# Tuning a minibinder against the anti-sigma F factor antagonist

The target is the anti-sigma F factor antagonist from Eubacteriales, a member of a protein family that regulates bacterial sporulation. The site spans several strands and adjoining loops, mixing tyrosines and small hydrophobic residues with charged ones.

Target sequence: MKYQVQENCLTVFLPNELDHHNAEEIRKESDHLIEHNHIRYVIFDFKETNFMDSSGIGVIMGRYKRIYLLGGEVCAVHTNERMRKILTMSGVTKIMQIYEEEE

Starting design, a helical minibinder of 82 residues: SSFAELFKDPVKARAIRHMVRKILEAPGGLSSAARRQMADKILDQMKAGKKASPEFMAQLRKVYTPEQIEFLKKEFPSVFAQ

Modelled complex:
Amino acid sequence: MKYQVQENCLTVFLPNELDHHNAEEIRKESDHLIEHNHIRYVIFDFKETNFMDSSGIGVIMGRYKRIYLLGGEVCAVHTNERMRKILTMSGVTKIMQIYEEEE
Amino acid sequence: SSFAELFKDPVKARAIRHMVRKILEAPGGLSSAARRQMADKILDQMKAGKKASPEFMAQLRKVYTPEQIEFLKKEFPSVFAQ
């Protein structure tokens, strides 16, 4: 399962490696779902994700910019420590909240 | 219904509460405390998958303008439709 729509919320289940091999497909499919389901909230689910490069950051930022123009919100959930560090160092945490599981 | 499913994951529940609360608590010339209390009630309705009762709608009209209520109906139809 890669995507789930629940009312006006889109969950994007990110792959194990979020990179240039899948960034364009994620962009295209999320654009379609956002437009056709009146999406206001996007949740990036990092539960399976252990690697992310600049292409992955780019797709996340592009979704943020689109949802921002619609007056909505985005966030990241189920991030591990490595993904949290990447999102922090890339500046993504300046524009969206990250929700990790607490142990 | 479908929002209720999101609330089953504790992490997603925290995320959606934060994101939705930001919209529900936006400044509108009414008491911010009243809006915070109403936001909590709306989120509880979403979690439970329950539709707003006539009594609940009467409480909404004390906090939100008619235009804001129409916005809420479009934004959260599972709670406010019908």

All structures here are computed, and every change in binding is a prediction that no measurement has confirmed. Each step mutates the incumbent, the best binder so far.

## Step 1: F3S+D9S+V11T

Binder F3 rests on target E7, binder D9 hydrogen-bonds to target H78, and binder V11 nestles among target V77, H78, Y99 and E101. The triple mutant ranks worse. It has no reliable modelled placement, and the blame cannot be assigned to any one mutation.

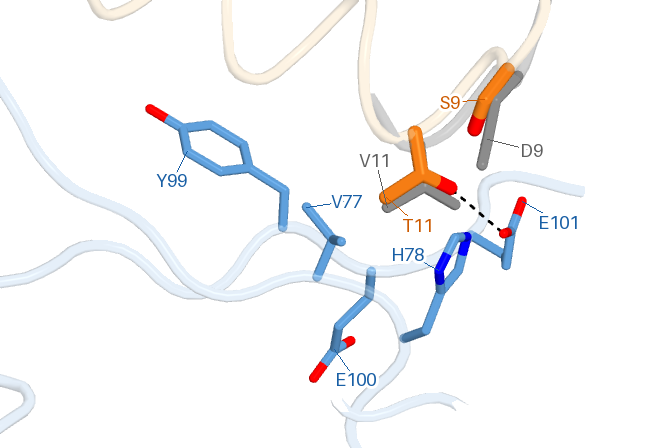
V11T and D9S near target V77, H78, Y99 and E101, with old side chains gray, new ones orange and target residues blue. Each close-up shows one of several predicted models, with close polar atoms joined by dashes; the text counts only contacts that most of the models share.

## Step 2: M19A

From helix 2, binder M19 reaches across target Y41, I43, E73, V74 and C75. Alanine is predicted to be harmful. No dependable complex emerges, probably because a methyl group cannot cover this largely hydrophobic patch.

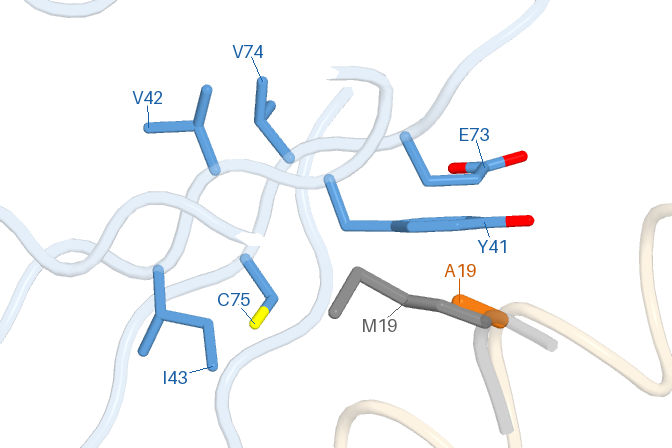
M19A beside target Y41, I43, E73 and C75.

## Step 3: I23F

One turn along, binder I23 leans on target Y41. Phenylalanine ranks better and is carried forward. The ring only grazes that tyrosine, while binder P77 gains target E7, binder D9 approaches target D45, and binder M19 leaves target V74. The benefit may come from a resettling of the whole interface.

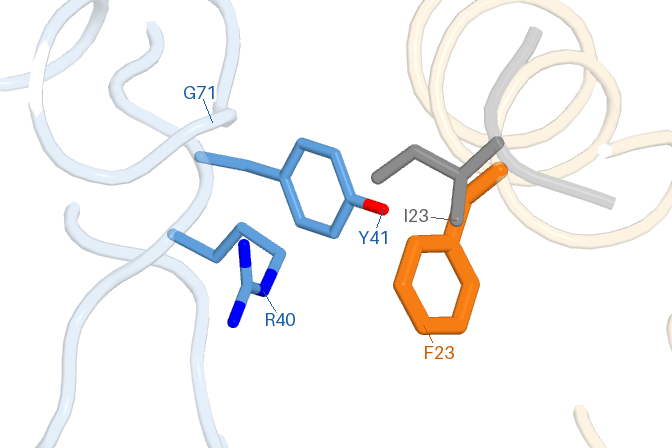
I23F near target R40, Y41 and G71.

## Step 4: M19I

Binder M19 now touches target Y41, E73 and C75. With isoleucine, predicted binding is weaker. The new residue keeps target Y41 and E73 but misses C75. As with alanine, the likely problem is the loss of methionine's long, flexible reach.

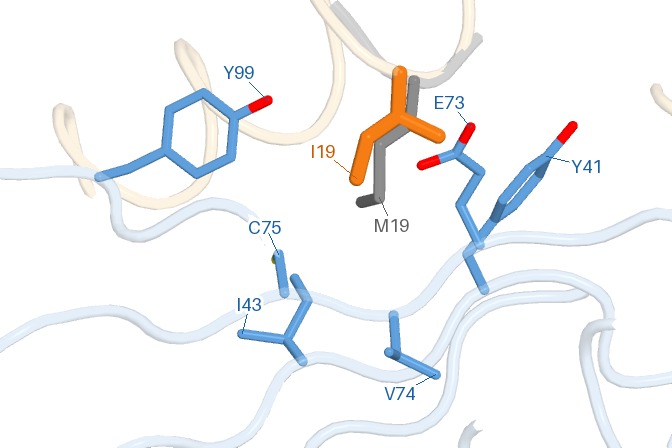
M19I among target Y41, I43, E73 and C75.

## Step 5: D9L

Binder D9, in a loop, hydrogen-bonds to target H78 while lying near the like-charged target D45. Leucine ranks far worse. The binder can no longer be placed with confidence, suggesting that aspartate's hydrogen bond, or its influence on loop shape, outweighs any repulsion.

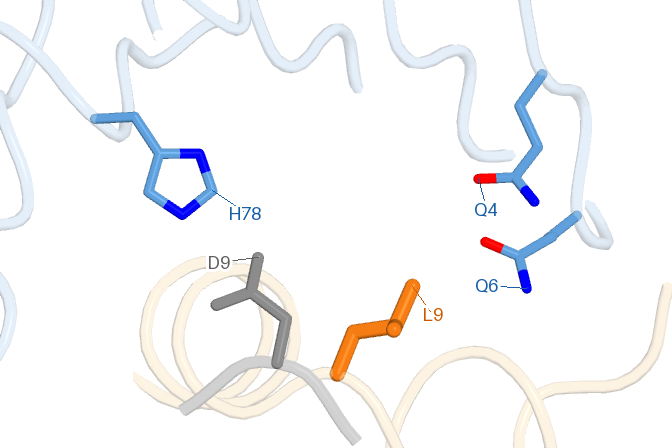
D9L with target Q4, Q6 and H78.

## Step 6: F76H

Binder loop residue F76 brushes target E7, N8 and Y41. Histidine is computed to be unfavorable. It lies against target Y41 and hydrogen-bonds to it, but amid other shifts binder V11 loses target E100 and binder K12 loses target V77. The new bond may not repay the loss of a nonpolar ring.

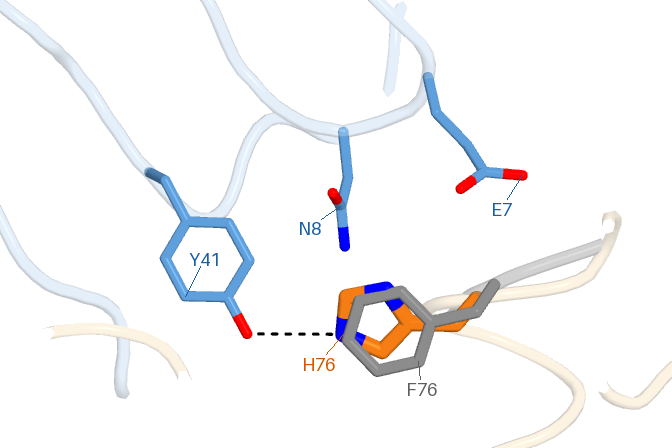
F76H beside target E7, N8 and Y41.

## Step 7: S1L

At the binder's N-terminus, S1 skims target Q4, V5 and Q6. Leucine is expected to hurt. It contacts target Q4 and Q6 and forms a backbone hydrogen bond with target E7, which binder P77 no longer touches. Attaching the terminus this way may compromise the fit elsewhere.

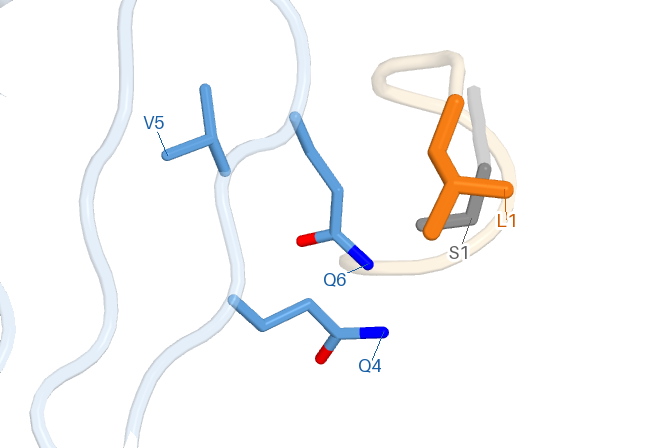
S1L alongside target Q4, V5 and Q6.

## Step 8: S1Q

The same serine, in light contact with target Q4 to Q6, becomes glutamine. This too ranks worse. Glutamine meets target Q6 and makes the same backbone bond, while binder F3 gains target C9 and binder V11 loses target E100. A small terminal residue seems preferable to a larger one, polar or not.

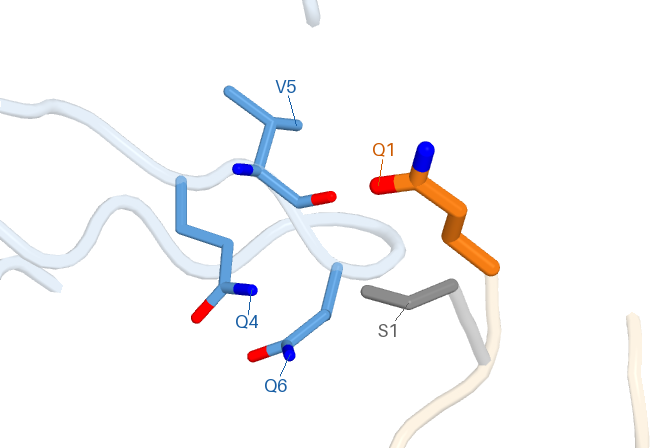
S1Q alongside target Q4, V5 and Q6.

## Step 9: F76N

Asparagine replaces binder F76, which sits at the fringe of target E7, N8 and Y41. Predicted binding is much weaker, and the docking becomes uncertain. Since histidine costs less, ring bulk and hydrophobicity may both matter, perhaps by supporting the binder's own fold.

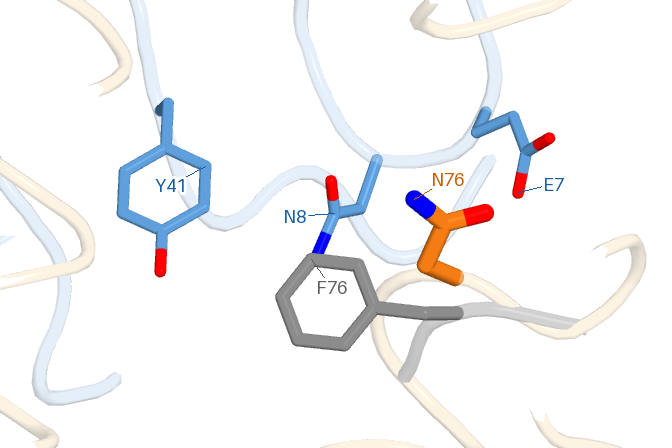
F76N near target E7, N8 and Y41.

## Step 10: P27L

Binder P27 lies in helix 2, with no lasting target contact. Leucine ranks far better and joins I23F in the incumbent. It also stays clear of the target, so contacts do not explain the gain. Proline lacks the backbone NH used in helical hydrogen bonds, and replacing it may steady this interface helix.

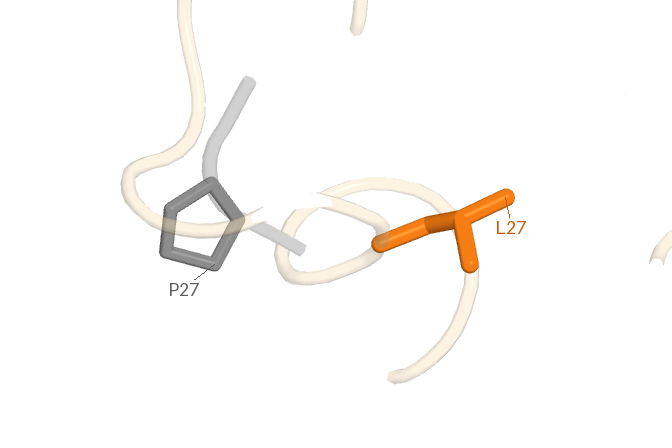
P27L, with the old binder laid onto the new pose and no target residue close enough to draw.

## Step 11: H18R

Binder H18, on helix 2, lies against target Y99. Arginine is predicted to be harmless but no improvement, so the incumbent stays. It trades the tyrosine for a salt bridge to target E73 and contact with target Q97, while binder K12 loses target V77. Gains and losses plausibly cancel.

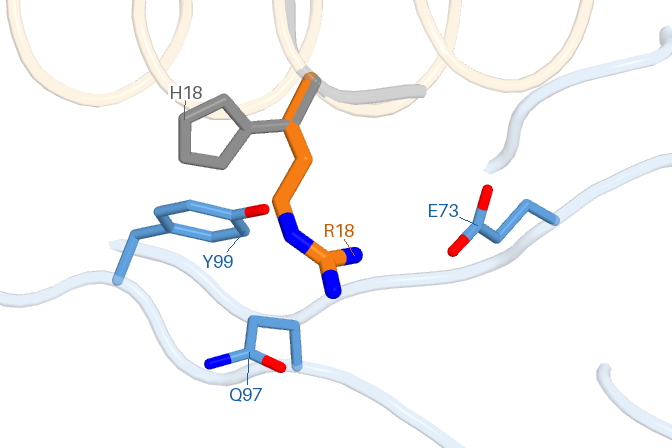
H18R with target E73, Q97 and Y99.

## Step 12: A58K

Binder A58, in helix 4, makes no consistent contact with the target. Lysine ranks about the same and is not kept. It remains off the interface, which probably explains the indifference.

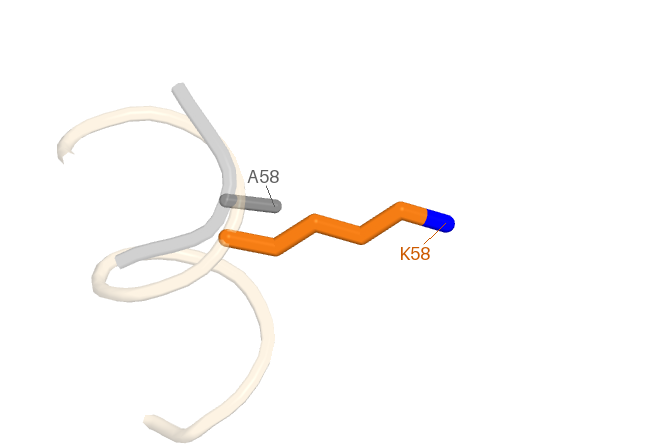
A58K, with no target residue near enough to show.

## Step 13: F3A+H18K+K47M

Binder F3 touches target E7, binder H18 touches target Y99, and binder K47 sits off the interface in helix 3. The combination is computed to be strongly unfavorable. Binder A3 and K18 keep those partners, but losses elsewhere include the salt bridge from binder K12 to target D45. That may contribute, though no single mutation is isolated.

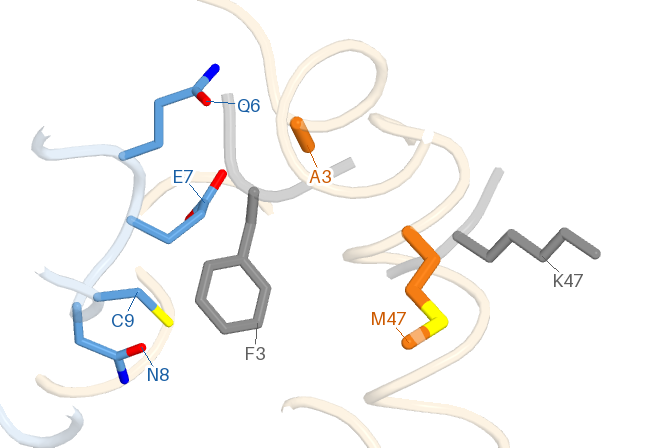
F3A and K47M, shown with target Q6, E7, N8 and C9.

## Step 14: A15K

Binder A15 points from helix 2 onto target Y99. Lysine is expected to hurt badly. It reaches target C75 as well, but binder K12, I16 and F23 lose target V77, C9 and R40, respectively. A long, charged side chain probably fits poorly in this snug, nonpolar spot.

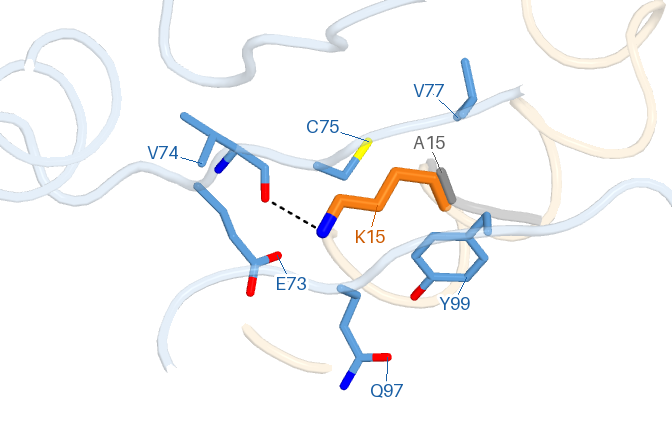
A15K among target E73, C75, V77 and Y99.

## Step 15: H18N+L30R+D40E

Binder H18 rests on target Y99, whereas binder L30 in a loop and D40 in helix 3 have no regular target partner. The set is predicted to be helpful, and all three enter the incumbent. Binder N18 keeps the tyrosine contact and adds a hydrogen bond to it, although binder K12 loses target I43 and V77. The bond may help, but the two mutations that remain off the interface could also contribute.

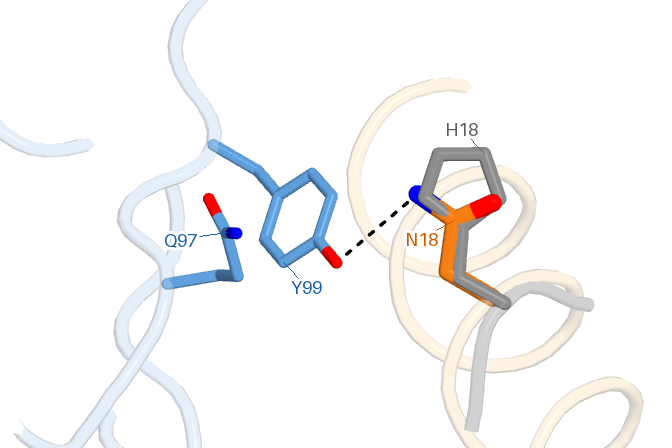
H18N beside target Q97 and Y99.

## Step 16: E5K

In helix 1, binder E5 just reaches target Q6. The charge reversal ranks worse. Lysine makes equally faint contact and binder K12 regains target I43, so the interface offers no clear explanation. A positive charge near a helix's N-terminus may destabilize it.

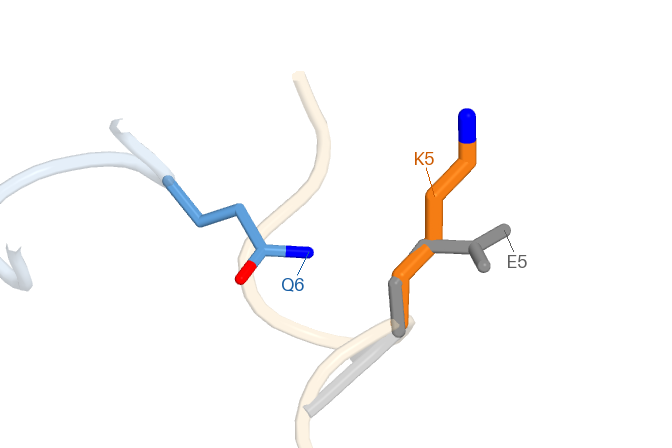
E5K near target Q6.

## Step 17: F3N

Binder F3, also in helix 1, lies against target E7. Asparagine gives weaker predicted binding. It keeps that contact and adds a hydrogen bond, but binder F76 loses its packing against target Y41. The ring at position 3 may help organize this edge, consistent with both earlier combinations that remove it.

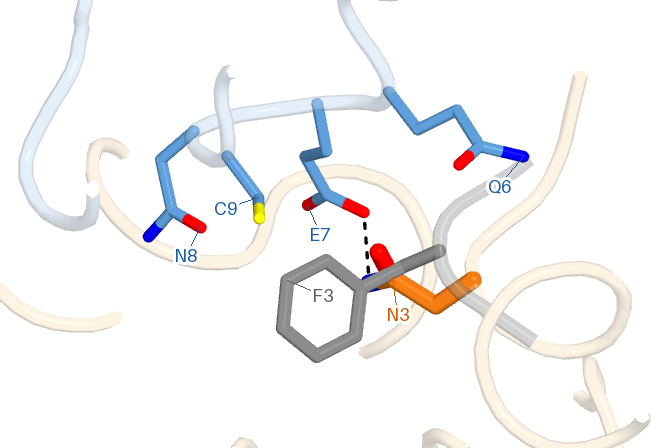
F3N with target Q6, E7, N8 and C9.

## Step 18: A15S

Serine adds a hydroxyl to binder A15, which faces target Y99. The design ranks far worse. The tyrosine contact survives, while binder V11 loses target E100. Burying a polar group without a partner is probably costly, a penalty that lysine may share.

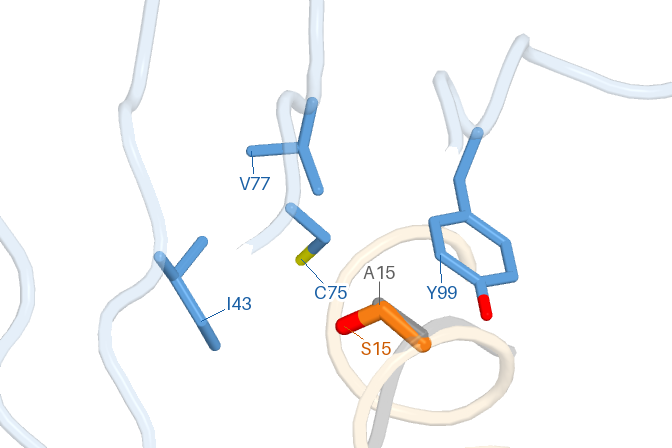
A15S among target I43, C75, V77 and Y99.

## The final design

The best design carries H18N+I23F+P27L+L30R+D40E. It ranks far better than the start, and its interface is confidently predicted.

Final sequence: SSFAELFKDPVKARAIRNMVRKFLEALGGRSSAARRQMAEKILDQMKAGKKASPEFMAQLRKVYTPEQIEFLKKEFPSVFAQ

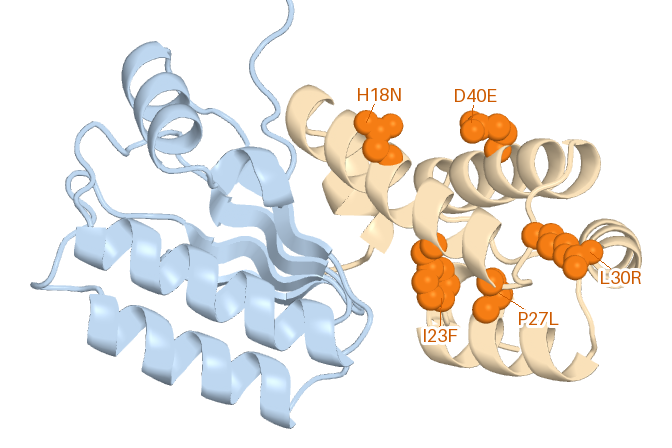
The final complex, with the target pale blue, the binder pale orange and side chains that differ from the start as orange spheres.

## What this target wants

The predictions favor a helix laid across target Y41, I43, C75 and Y99. On the binder, they favor small, nonpolar alanine at 15, long methionine at 19, phenylalanine over isoleucine at 23, and leucine over proline at 27. Position 18 is more tolerant, with asparagine in the best design.

Around this helix, the models prefer binder D9 facing target H78, phenylalanine at binder positions 3 and 76, a small residue at 1 and glutamate over lysine at 5. Binder R14, K22 and E75 form salt bridges with target E102, E73 and R40, respectively, though no step tests them.

The predictions argue against bulk or polarity at binder position 15, shortening 19, making 9 hydrophobic, and trading the phenylalanines at 3 and 76 for polar residues, even ones that gain a hydrogen bond.